Scientist: The surface this minibinder covers on Streptomyces pyridoxamine 5'-phosphate oxidase is mostly beta strands, with hydrophobic side chains set among polar and charged ones. The binder has 66 residues and lays two helices across it.

The target sequence is: MMTERTGRPPQGTGRAEAARYTWPLERGEGLRLLTSVSLGRLFFTRRALPAVCPVHHVLDGDDIVFRLGDGAALAAVAPSSDGTGTVVAYEADAIDPDHHLGWSVVVTGYVHRVEDPAELRRYEPLLRHWAPQPTAGTLRISPELVTGFRFTAGRPAG

The starting binder is: KKKILLELARQMKEAGGDNSNGEHYYVFQIQYDQLSMDEDEDEKDAKEEALKVLKEMIDKYEEKNS

How should I read the outcomes?

Colleague: Every structure and verdict here is a model's prediction of the interface, with no laboratory measurement behind it. Each design is made from, and compared with, the best so far, which we call the incumbent.

Scientist: Take Q34H/S66Q. Binder Gln34, in helix 2, rests against target Pro24, Thr147 and Phe149 and hydrogen bonds to the backbone of Leu25 and Gly148. Binder Ser66, at the chain's end, has no consistent partner. What happens?

Colleague: The design underperforms in silico, and the start remains the incumbent. No reliable pose emerges. Disturbed hydrogen bonding is possible, but neither substitution can be blamed individually.

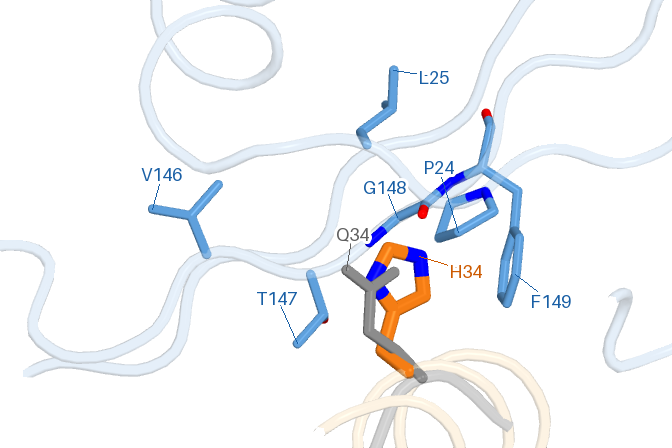
Q34H overlaid on the earlier design's pose, with the old side chain gray, the new one orange, and target residues including Pro24, Leu25 and Gly148 blue. Throughout, dashed lines are the polar contacts of just the one model drawn; the text goes by what most predictions agree on, which may be fewer bonds.

Scientist: What about Y26T/Q29L, both in helix 2? Binder Tyr26 lies against target Glu91 and Ser104, hydrogen bonding to the serine, while binder Gln29 makes no regular contact.

Colleague: It is inferior by the score, and its placement is uncertain. Threonine is probably too short to replace the tyrosine's ring and distant hydroxyl, though Q29L may contribute.

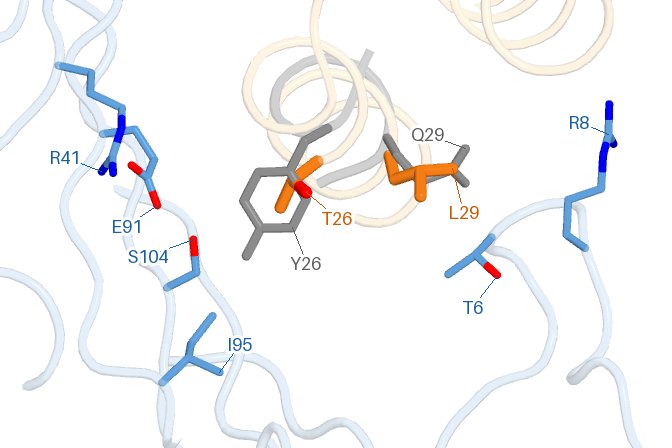
Y26T/Q29L, with target residues including Arg41, Glu91 and Ser104.

Scientist: M37E changes binder Met37, which touches target Pro24 and Phe149 from helix 2. How does glutamate fare?

Colleague: It underperforms in silico, with no dependable structure to inspect. A likely reason is that a carboxylate gives up water near those nonpolar rings and gains little in return.

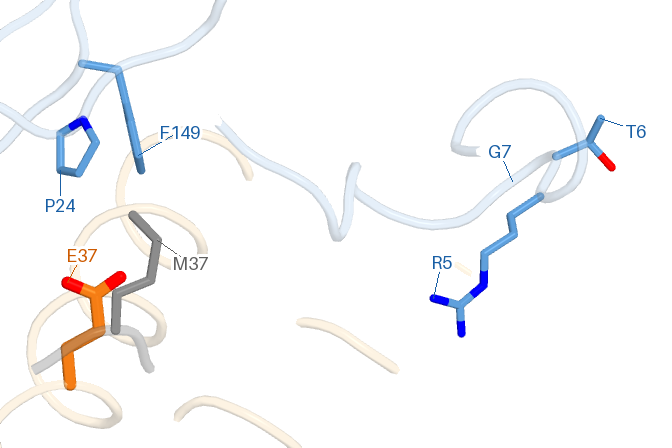
M37E, with target residues including Pro24 and Phe149.

Scientist: And K1R/D33T? Binder Lys1, in the opening loop, grazes target Glu144, and binder Asp33, in helix 2, leans on target Phe149.

Colleague: That pair is inferior by the score, so the start stays. The model cannot place it with confidence. Threonine is a relatively poor helix former, but its effect cannot be separated from the arginine's.

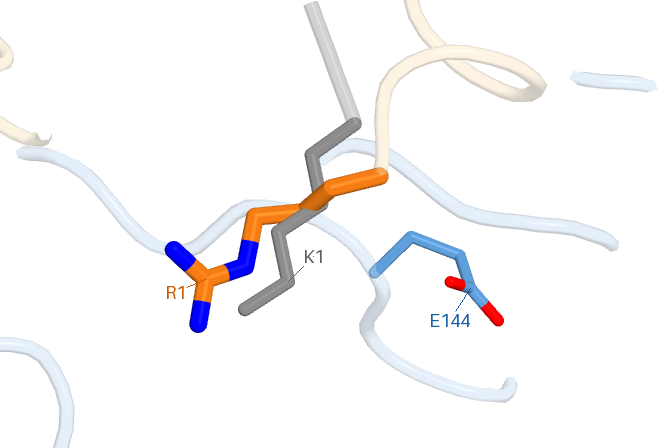
K1R, with target Glu144.

Scientist: I4V removes one carbon from binder Ile4, which sits in helix 1 against target Val87, Thr108, Gly109, Tyr110 and Glu144. What does that do?

Colleague: The design outperforms the start in silico by a wide margin and becomes the incumbent. Val4 touches the same residues, and binder Ala15, farther along the helix, now reaches target Pro50. Perhaps the smaller side chain lets the whole helix settle better, although the contacts change little for so large a gain.

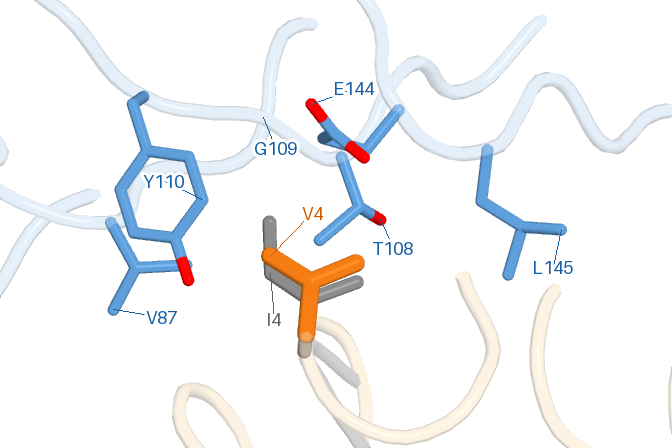
I4V, with target residues including Val87, Thr108, Gly109 and Tyr110.

Scientist: With Val4 carried forward, consider Q34I. Binder Gln34 still has its packing around target Phe149 and its bonds to the backbone of Leu25 and Gly148.

Colleague: It is far inferior by the score, and there is no trustworthy pose. Isoleucine's side chain cannot hydrogen bond, so it would presumably leave those target backbone groups without a partner.

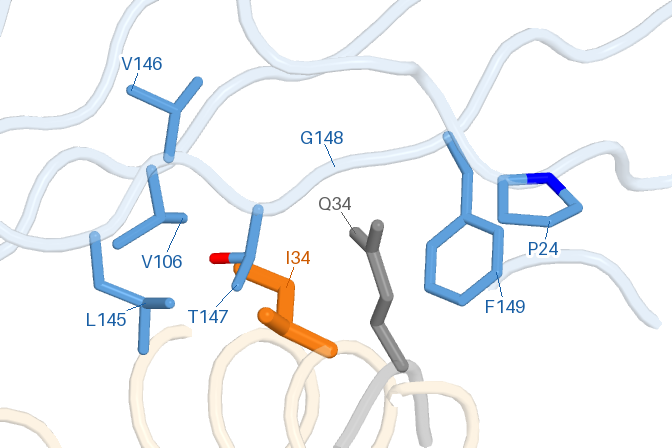
Q34I overlaid on the earlier design's pose, with target residues including Pro24, Gly148 and Phe149.

Scientist: V4L puts leucine where binder Val4 meets target Val87, Glu144 and the strand from Thr108 to Tyr110. How does it compare?

Colleague: It underperforms heavily in silico, so Val4 stays. The pose is unresolved, but valine ranks above both isoleucine and leucine, which suggests a shallow site with little room for an extra carbon.

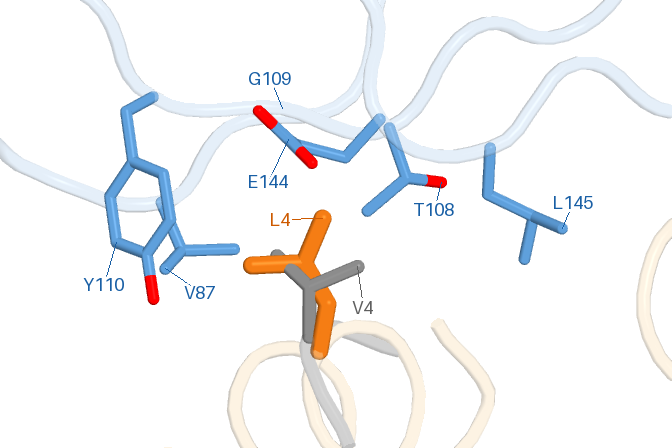
V4L, with target residues including Val87, Gly109, Tyr110 and Glu144.

Scientist: What about Q34V, putting a small side chain where binder Gln34 bonds to the target backbone beside Pro24 and Phe149?

Colleague: That is much inferior by the score, with no settled placement. Like isoleucine, valine is nonpolar and branches close to the backbone. Lost hydrogen bonding, an awkward shape, or both could account for the two results.

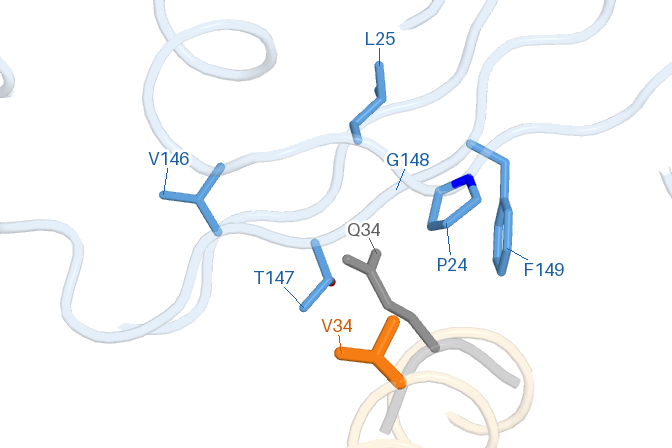
Q34V, with target residues including Leu25, Gly148 and Phe149.

Scientist: Q29D alters binder Gln29, the helix 2 residue with no regular partner on the target. What is the prediction?

Colleague: The design underperforms sharply in silico and lacks a reliable pose. The contacts do not explain this. Aspartate tends to destabilize the middle of a helix, so the cost may lie in the binder's own fold.

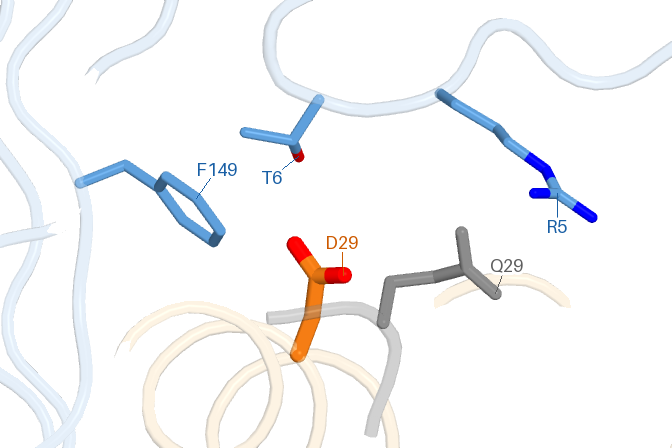
Q29D overlaid on the earlier design's pose, with target Arg5, Thr6 and Phe149.

Scientist: L8F is in helix 1, where binder Leu8 covers target Val87, Val88, Ala89 and Thr108. How does a ring fare there?

Colleague: It is far superior by the score, and the incumbent now carries I4V/L8F. Phe8 keeps those contacts and extends to target Phe43, which binder Met12 stops touching. The broader ring probably fills this largely hydrophobic patch more completely and benefits from an aromatic neighbor.

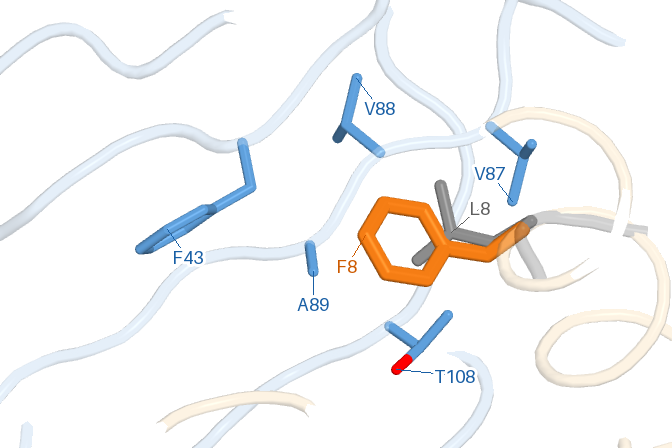
L8F, with target Phe43, Val87, Val88, Ala89 and Thr108.

Scientist: Consider E7D/F8S. Binder Glu7, also in helix 1, touches target Val87 and, in this incumbent, hydrogen bonds to Tyr110. Binder Phe8 occupies the patch you just described.

Colleague: The pair underperforms greatly in silico, leaving the arrangement uncertain. Serine would give up most of the ring's packing, and aspartate might fall short of target Tyr110. Either loss could matter.

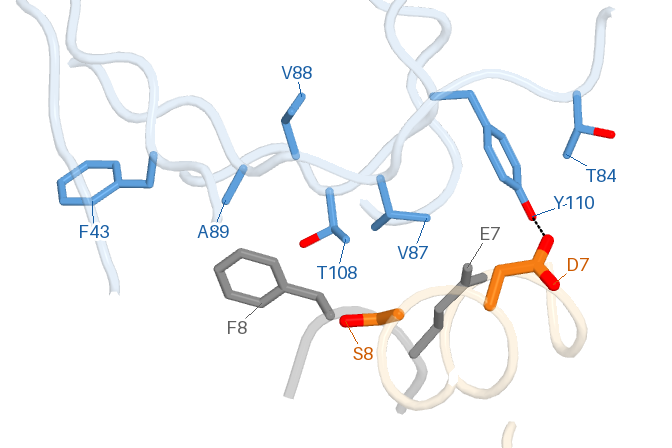
E7D/F8S, with target residues including Phe43, Val87 and Tyr110.

Scientist: And M37L? Binder Met37 now contacts target Thr3 as well as Pro24 and Phe149.

Colleague: It is about level by the score, so the incumbent keeps methionine. Leu37 holds on to target Pro24 and Phe149 but loses Thr3. Taken with the glutamate result, this suggests that nonpolar character matters more here than exact shape.

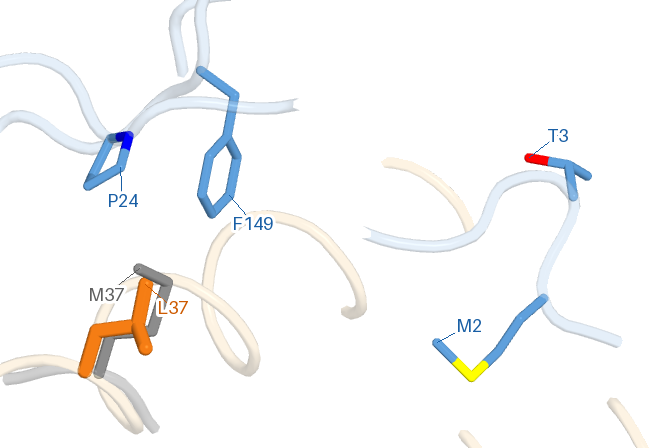
M37L, with target Met2, Thr3, Pro24 and Phe149.

Scientist: E7V/D33F replaces two binder acids with hydrophobic residues: Glu7, beside target Val87 and bonded to Tyr110, and Asp33, against target Phe149. What follows?

Colleague: The design is far inferior by the score, and no convincing pose shows the new ring meeting target Phe149. Valine forfeits the hydrogen bond, and phenylalanine may be too bulky at binder position 33, but their shares are unknown.

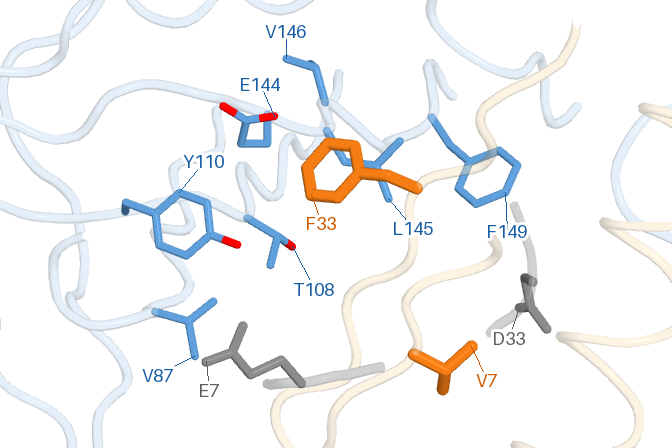
E7V/D33F overlaid on the earlier design's pose, with target residues including Val87, Tyr110 and Phe149.

Scientist: What about I30P? Binder Ile30, in the middle of helix 2, rests on target Val106 and Phe149.

Colleague: It underperforms by a large margin in silico. Pro30 only brushes target Phe149. Binder Tyr26 loses its packing and hydrogen bond with target Ser104, and binder His24 loses target Val52, although binder Met12 gains target Pro50. Proline lacks the backbone hydrogen a helix needs, so a distortion probably spreads to its neighbors.

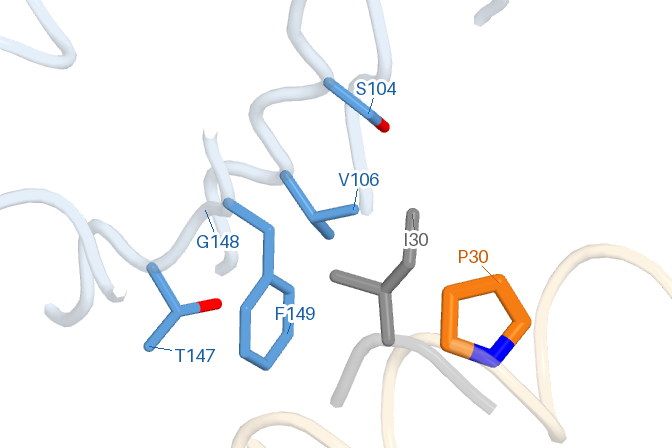
I30P, with target residues including Ser104, Val106 and Phe149.

Scientist: D33E lengthens binder Asp33, which lies against target Phe149, while keeping its charge. How does that rank?

Colleague: It roughly ties in silico, and Asp33 is retained. Glu33 touches the same target ring, so the added length seems to be tolerated without offering anything new.

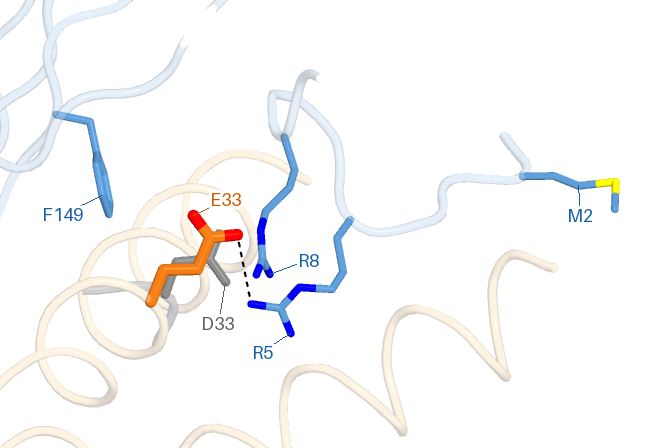
D33E, with target Met2, Arg5, Arg8 and Phe149.

Scientist: G16I adds a side chain to binder Gly16, which skims target Ala48 from the loop between the helices. What is the outcome?

Colleague: It is essentially unchanged by the score, so glycine stays. Ile16 meets target Pro50, but binder His24 loses contact with target Ala51 and Val52, including a hydrogen bond to the Ala51 backbone. The gain and losses plausibly cancel.

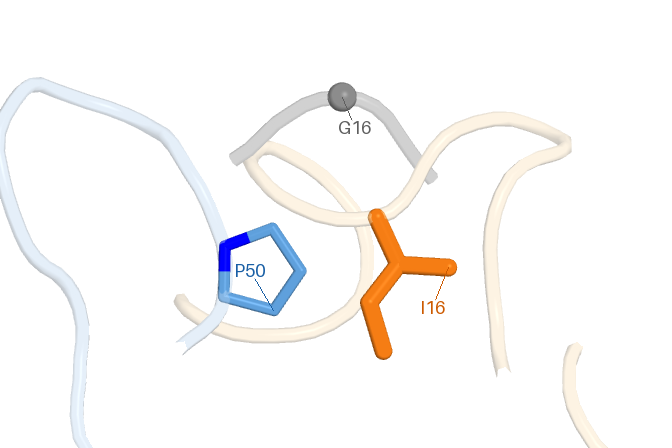
G16I, with target Pro50.

Scientist: Take K1S/Q34H. Binder Lys1 lightly touches target Glu144 and Leu145. Binder Gln34 lies against target Pro24, Thr147 and Phe149, bonding to the backbone of Leu25 and Gly148.

Colleague: This design outperforms the incumbent in silico and replaces it. Ser1 forms a hydrogen bond from its own backbone to that of target Glu144. His34 keeps the glutamine's packing and the bond to target Gly148, and now rests against Leu25 instead of bonding to it.

Histidine can hydrogen bond where isoleucine and valine cannot, which may explain why it fits. Yet Q34H/S66Q underperforms on the starting binder, so context may matter, and neither substitution here earns the credit alone.

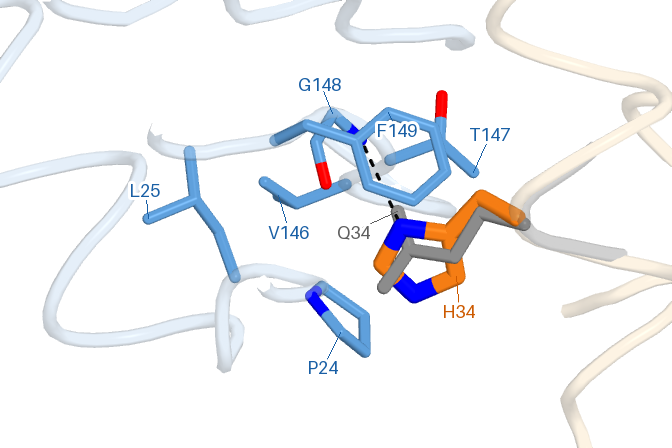
Q34H, with target residues including Pro24, Leu25, Gly148 and Phe149.

Scientist: Which design is best overall?

Colleague: That one, carrying K1S/I4V/L8F/Q34H. It is far superior to the start by the score, and its interface is predicted with confidence, though whether it really binds is unknown.

Its sequence is: SKKVLLEFARQMKEAGGDNSNGEHYYVFQIQYDHLSMDEDEDEKDAKEEALKVLKEMIDKYEEKNS

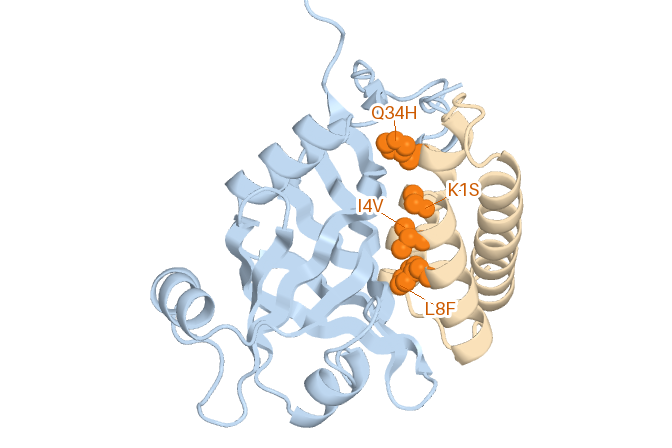
The whole final complex, with the target pale blue, the binder pale orange, and the side chains changed by K1S/I4V/L8F/Q34H as orange spheres.

Scientist: So what does this target want from a binder?

Colleague: On helix 1, the predictions favor closely matched sizes: a small valine at position 4 against target Gly109 and Tyr110, and a broad phenylalanine at 8 over target Phe43, Val88 and Ala89. Those have the clearest support. Nearby, the best design bonds binder Glu7 to target Tyr110, and the backbone of binder Ser1 to target Glu144.

On helix 2, they favor isoleucine at 30 and methionine or leucine at 37, gathered around target Phe149, with glutamine or histidine at 34 to bond to the target backbone. Either acid serves at 33. Binder Glu23 forms a salt bridge with target Arg41, while binder His24, Tyr26 and Gln31 hydrogen bond to target Ala51, Ser104 and Thr108 respectively, though no design isolates their worth.

The predictions argue against leucine at binder position 4, valine or isoleucine at 34, and glutamate at 37. They also favor keeping poor helix formers out of the middle of helix 2, whether proline at the interface or aspartate at 29, a position with no regular target contact.